# Mutations in a minibinder against an Acinetobacter phage virion morphogenesis protein

The starting design was a helical minibinder of 67 residues that laid its second and third helices against the target, a phage virion morphogenesis protein from Acinetobacter. All structures and outcomes described here were computed, not measured.

Target sequence: MAVSIKIKMDNESPVIQALNQIANLNRNALFAQIGAEIVEITRKRFMNQRDIDGVPWKRSQRAIKQNGQTLRDKGRLLNSFTYNVLPNGVEAGTNVVYAAIHNSGGPVSHGARLRHLHFKQNKDGTVGNKFVRKSRSNFVQEVMTKAYVVNMPKRSFLGINKDDEESIIDVISGFLMNGR

Starting design: DEEFEEDLEEAEELKEYFIENGSIDEELLELFKSLVKEALHYLLMNDSSEDEYEKVFRLIAAVRSFQ

Predicted starting complex, target first:
Amino acid sequence: MAVSIKIKMDNESPVIQALNQIANLNRNALFAQIGAEIVEITRKRFMNQRDIDGVPWKRSQRAIKQNGQTLRDKGRLLNSFTYNVLPNGVEAGTNVVYAAIHNSGGPVSHGARLRHLHFKQNKDGTVGNKFVRKSRSNFVQEVMTKAYVVNMPKRSFLGINKDDEESIIDVISGFLMNGR
Amino acid sequence: DEEFEEDLEEAEELKEYFIENGSIDEELLELFKSLVKEALHYLLMNDSSEDEYEKVFRLIAAVRSFQ
């Protein structure tokens, strides 16, 4: 996964010992339920537009301009969360490559790039200082764009707070009492 | 800590009551399950001993058998 959290339970874990001692319960079934709970917890953060600590995400320029929700343009990231059952645990997260920088925030470097800028050349040979679409251009100038850094706001969504720990423990307790 | 020990004692008393009487009142069963759940929650939220876990594991097994 591009970004994920893992819950690990080996044979020394009290939960695994309980599964084996009580009724030889299926650990993979428990891991699947924990994974599904983490995915649901994560999706709720997108619905609420709040980080792991309940603090509102900084609105994106797109969300402000469109009176919409941050990180929810087409729902690609929201709909990408899943879990994988592992031999000794479960991993929950996403394969969406841009998820990590939104989850952690921080600097994003953009290198210098050669760009083809399209202009309209006037009949007198002068070139306007406004860009035009390629289809309306009669003049092309190559320029080197400047390297720059963009600071991406942290909009955390993958993580476990104290209320989430309680929810996961409720899943474990229910499985131990009623599961297979 | 003191609440955990009280929950554990009450759960053990209910377990013995159910075993001796052979019948299980639904309201008392829900109380028993709640006490065992709270005891397990406490153990998982703390650095608890194997002996404490063993006691609660036996209570969980009793929950499963009484249902």

On binder helix 2, Val36, Leu40, His41, Leu44 and Met45 lined the target helix bearing Ile169, Ser173 and Met177. Binder helix 3 spanned that helix and the target segment from Pro14 to Leu25. At the binder's C-terminal end, Arg64 and Gln67 made hydrogen bonds to the target stretch from Leu176 to Gly179. Each trial mutated the parent sequence, meaning the best design up to that point.

## Trial 1: R64Y

Binder Arg64 lay against target Leu25 and Met177 and hydrogen-bonded to the backbone of Leu176, Met177 and Gly179. Versus the parent sequence, R64Y was predicted to bind far worse. The tyrosine rested on target Ile22 and Gly179 and kept the backbone bonds to Leu176 and Gly179, but lost Leu25 and Met177. Binder Gln67 also lost its hydrogen bonds. Arginine's positive charge probably suited the exposed carbonyls at the end of this target helix.

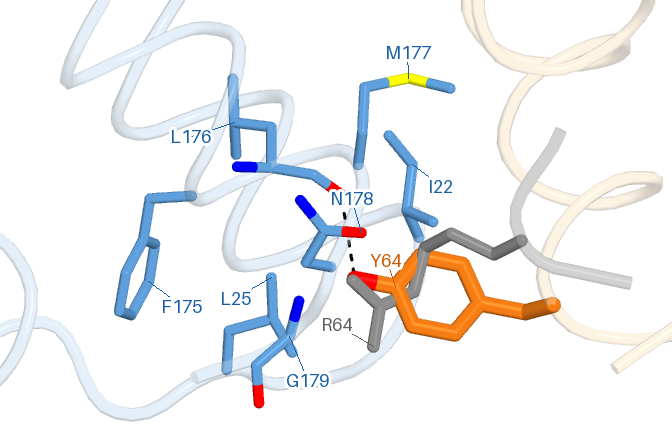
R64Y, with the old side chain gray, the new one orange and target residues, including Ile22, Leu176 and Gly179, blue. The close-ups each come from a single predicted structure, whose polar contacts are dashed; the description keeps to bonds found in a majority of the models.

## Trial 2: K37R, M45I and A61F

Binder Lys37 formed a salt bridge with target Asp170, Met45 rested on target Ile169, and Ala61 grazed target Ile22. With these mutations, the modelled binder appeared to bind much less tightly. Arg37 lacked the salt bridge, the shorter Ile45 hardly reached Ile169, and Phe61 found no lasting partner. Weaker anchoring of helix 2 was a plausible cause, although no mutation was tested alone.

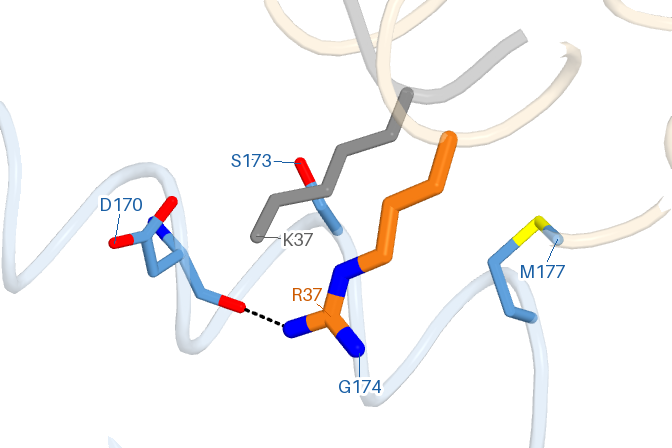
K37R beside target Asp170, Ser173 and Met177.

## Trial 3: L44I, A61Q and R64E

Binder Leu44 contacted target Ile169, Ala61 skimmed target Ile22, and Arg64 held the end of the target helix. Predicted binding, given these mutations, dropped sharply. The variant could not be placed reliably on the target. Glutamate cannot donate arginine's hydrogen bonds and may have been repelled by the backbone carbonyls, but the other mutations could have contributed.

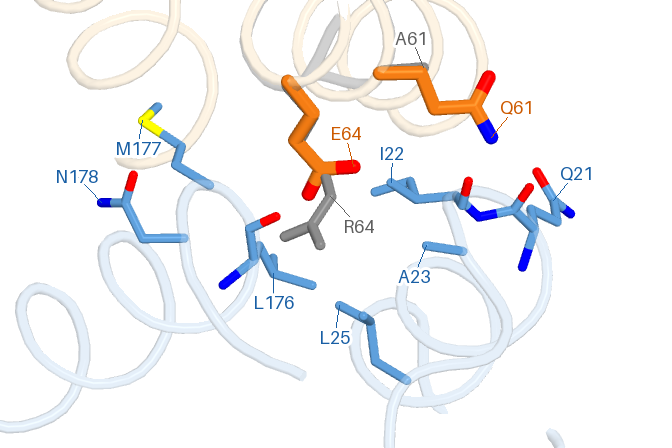
R64E and A61Q, laid onto the earlier pose, near target Ile22, Leu25 and Met177.

## Trial 4: K33Y, E54S and R64F

Binder Lys33 brushed target Met177, Glu54 had no stable contact, and Arg64 bonded to the target backbone. Here the mutations greatly lowered predicted binding. No dependable binding arrangement emerged. Phenylalanine's lack of charge and side-chain hydrogen-bond donors offered a likely explanation, though its effect could not be separated from the others.

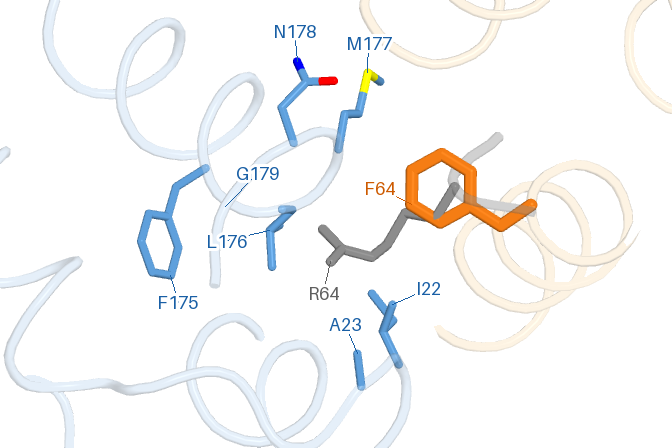
R64F, superimposed on the earlier pose, near target Ile22, Leu176 and Gly179.

## Trial 5: L40M

Binder Leu40 sat against target Ser173. Versus the parent sequence, L40M was predicted to bind worse. The methionine leaned on target Leu176 instead, and binder Phe57 lost contact with target Gln17. Both side chains are hydrophobic, so the compact, branched shape of leucine may have been the closer fit.

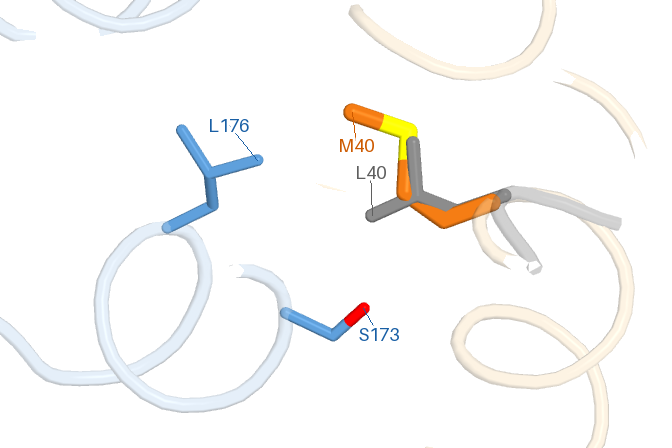
L40M beside target Ser173 and Leu176.

## Trial 6: L31K

Leu31, on binder helix 2, made no persistent contact with the target. With L31K, the binder appeared in the prediction to bind about as tightly. Lys31 also stayed clear of the target, which probably explained why a charge was tolerated. Binder Leu40 gained contact with target Leu176 without evident benefit, and the starting design remained the parent sequence.

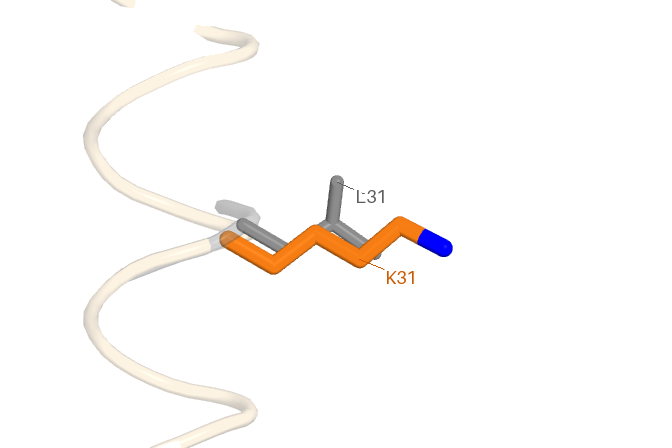
L31K, with no target residue close enough to be drawn.

## Trial 7: E54Q

Glu54, on binder helix 3, had no regular partner on the target. Computed binding, given E54Q, rose. Gln54 formed a hydrogen bond to target Gln21. Glutamine is about the size of glutamate but is neutral and can both donate and accept hydrogen bonds, which likely helped it pair with another amide. The mutation was carried forward.

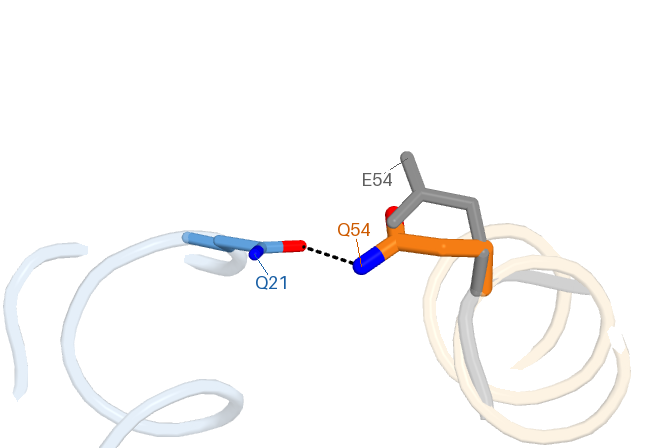
E54Q beside target Gln21.

## Trial 8: R64Q

Binder Arg64 still touched target Leu25 and Met177 and bonded to the backbone at the helix end. Here R64Q lowered predicted binding steeply. The binder had no well-defined position on the target. Hydrogen-bonding ability alone thus seemed insufficient: glutamine, like tyrosine, can be a donor, but neither has arginine's combination of flexible reach and positive charge.

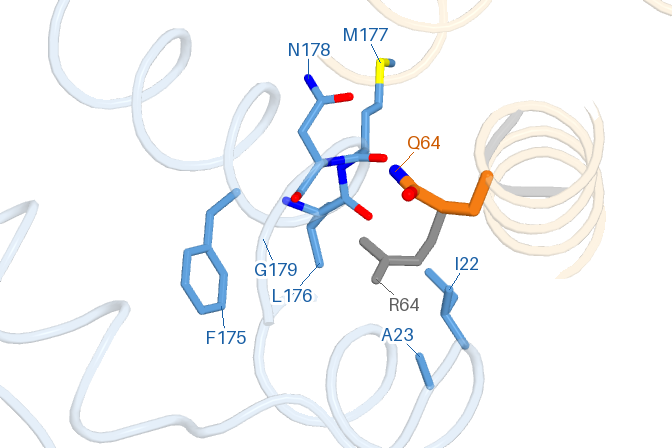
R64Q, laid onto the earlier pose, near target Leu176, Met177 and Gly179.

## Trial 9: Y53R

Tyr53, on binder helix 3, rested on target Pro14. Versus the parent sequence, Y53R was predicted to bind better. Arg53 kept that contact and added hydrogen bonds to target Gln17 and the backbone of Glu12. Binder Leu44 gained target Pro14 and Ile172, and binder Leu40 gained target Leu176, while binder Ile60 and Arg64 lost target Leu176 and Leu25, respectively. Arginine's aliphatic stem apparently replaced the ring while its tip reached new polar partners. Y53R joined E54Q in the parent sequence.

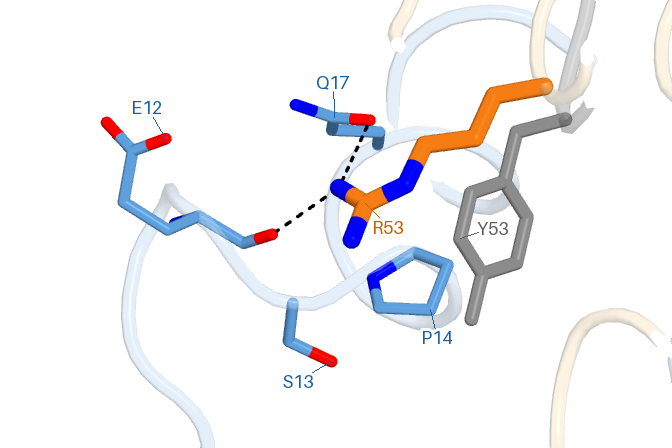
Y53R beside target Glu12, Pro14 and Gln17.

## Trial 10: L40G, Q54T and V63M

Binder Leu40 covered target Ser173, Leu176 and Met177, while Gln54 bonded to target Gln21 and Val63 touched target Met177. With these mutations, the modelled binder appeared to bind far less tightly. No reliable complex was obtained. Glycine removes a packing side chain and tends to destabilize helices, and threonine may have been too short to reach Gln21, but the individual effects were unresolved.

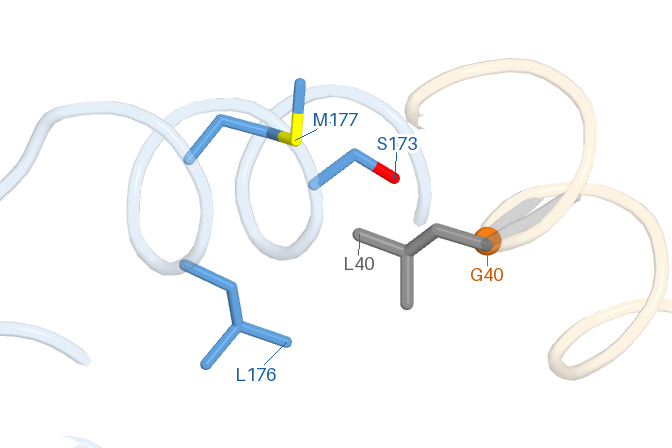
L40G, superimposed on the earlier pose, near target Ser173, Leu176 and Met177.

## Trial 11: F57M

Phe57, on binder helix 3, lay across target Pro14, Gln17, Ala18 and Gln21. Predicted binding, given F57M, dropped sharply. Methionine retained only Ala18 and Gln21. Binder Leu44 and Arg53 both lost target Pro14, and Arg53 lost its bond to target Glu12. The broad aromatic ring probably both covered this target helix and kept neighboring side chains seated.

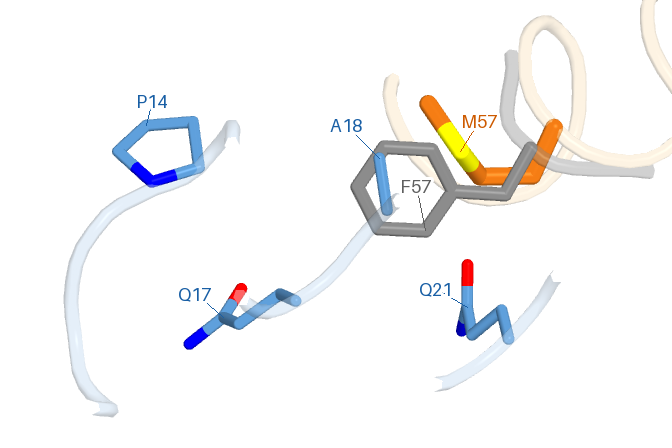
F57M against target Pro14, Gln17, Ala18 and Gln21.

## Trial 12: L44M, M45Y and R64E

Binder Leu44 sat among target Pro14, Ile169 and Ile172, and Met45 also touched Ile169. Binder Arg64 contacted target Ile22 and the backbone of Leu176 and Gly179. Here the mutations greatly lowered computed binding. The binder adopted a different pose, with Met44 on target Arg133, Tyr45 engaging target Arg133 through Ser135, and Glu64 without a steady partner. Losing the arginine may have released the original site, and the new contacts evidently did not compensate.

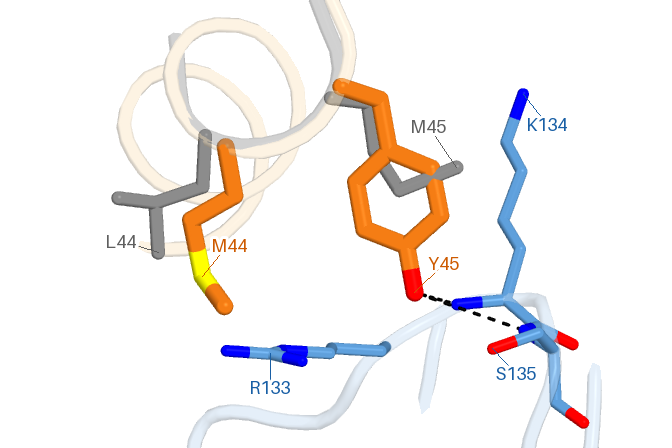
M45Y and L44M near target Arg133, Lys134 and Ser135, with the old binder laid onto the new pose.

## Trial 13: H41K, E50Q and I60V

Binder His41 lay on target Ile169, Glu50 grazed target Gln17, and Ile60 contacted target Ile22 and Met177. Versus the parent sequence, the combination was predicted to bind better. Lys41 kept Ile169 and added a salt bridge to target Asp170. Gln50 and Val60 preserved their predecessors' contacts, while binder Arg64 lost target Ile22. The salt bridge was a plausible source of the gain, but no variant isolated it. All three mutations were carried forward.

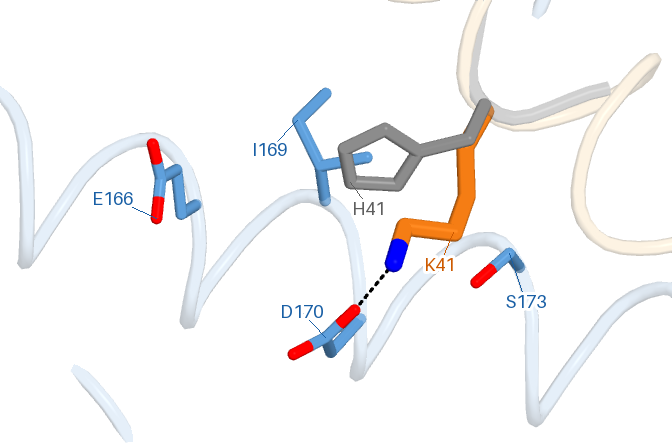
H41K beside target Glu166, Ile169 and Asp170.

## Trial 14: K37V, L40H and R53S

Binder Lys37 by now only brushed target Ser173 and Met177. Leu40 covered both along with target Leu176, and Arg53 engaged target Glu12, Pro14 and Gln17. With these mutations, the binder was expected to bind much less tightly. Its placement on the target was uncertain. A polar histidine in a largely hydrophobic patch and a serine too short to replace arginine could each have contributed.

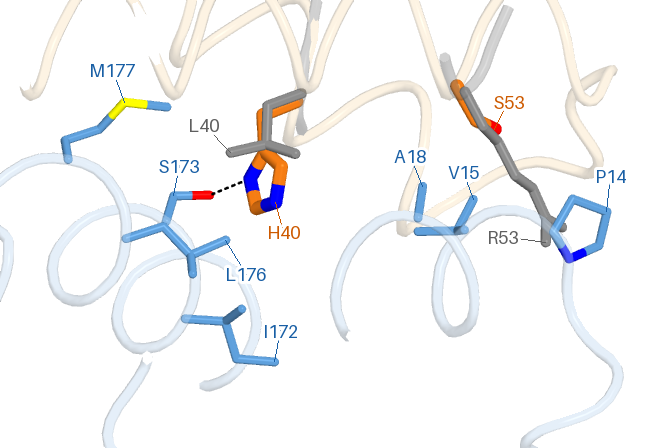
L40H and R53S near target Pro14, Ser173, Leu176 and Met177.

## Trial 15: L44E

Binder Leu44 occupied the patch formed by target Pro14, Ile169 and Ile172. Modelled binding, given L44E, dropped steeply. No convincing docked arrangement remained. Burying a carboxylate among these nonpolar side chains would probably strip away its water without supplying a compensating partner.

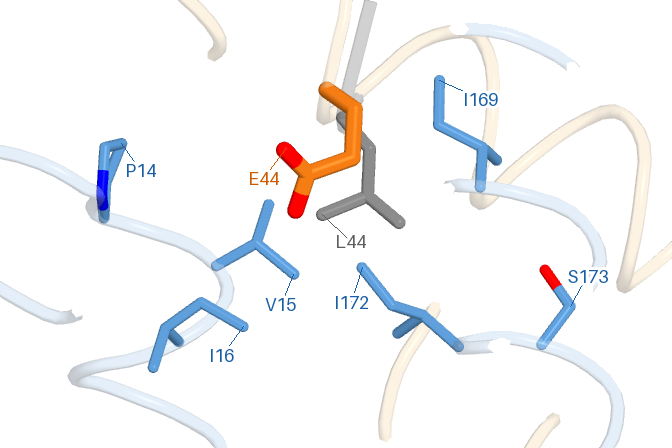
L44E near target Pro14, Ile169 and Ile172.

## Trial 16: K33R

Lys33, on binder helix 2, made only glancing contact with target Met177. Here K33R kept predicted binding roughly steady. Arg33 hydrogen-bonded to target Asn178, and binder Lys37 settled against target Met177. These contacts brought no clear gain, perhaps because water competes well at the edge of an interface. The mutation was not retained.

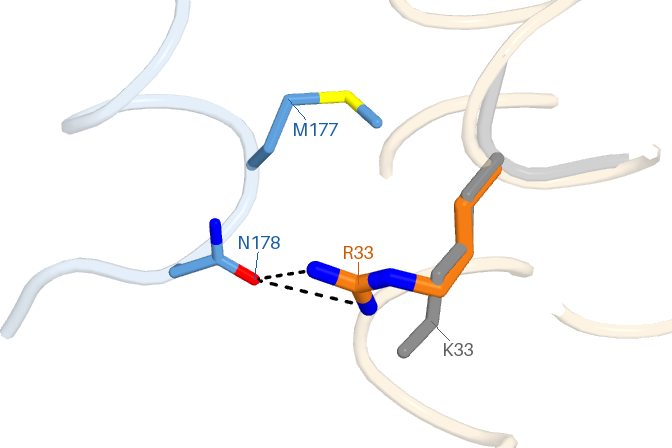
K33R beside target Met177 and Asn178.

## The final design: H41K, E50Q, Y53R, E54Q and I60V

The best design came from trial 13. It was predicted to bind far better than the starting design, and its interface was modelled with confidence.

Final design: DEEFEEDLEEAEELKEYFIENGSIDEELLELFKSLVKEALKYLLMNDSSQDERQKVFRLVAAVRSFQ

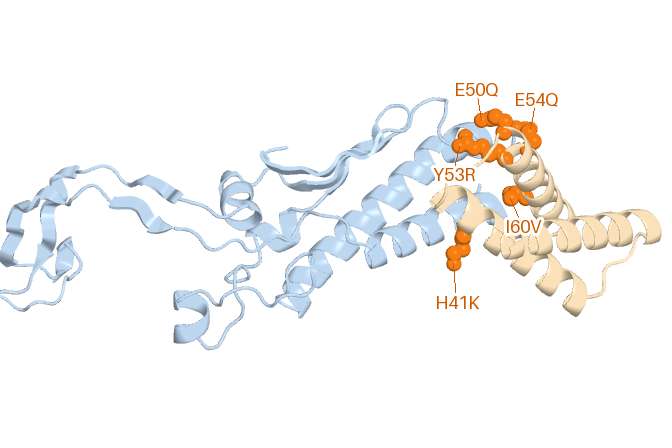
The final complex, with the target pale blue, the binder pale orange and side chains that differ from the start as orange spheres.

## What the target wants from a binder

The predictions favored a hydrophobic center. Binder Leu40 lay on target Ser173, Leu176 and Met177, binder Leu44 on target Pro14, Ile169 and Ile172, and the aromatic binder Phe57 along target Pro14 to Gln21. Binder valines 36, 60 and 63 surrounded target Met177, and binder Met45 covered target Ile169.

Around that center, they favored long polar side chains on the binder: Arg64 and Gln67 at the end of the target helix, Arg53 toward target Glu12 and Gln17, Gln54 toward target Gln21 and, less certainly, Lys41 toward target Asp170. Binder positions 31 and 33 tolerated the mutations tried. The predictions argued against replacing binder Arg64, placing a negative charge at position 44, or exchanging Phe57 or, less severely, Leu40 for a flexible methionine.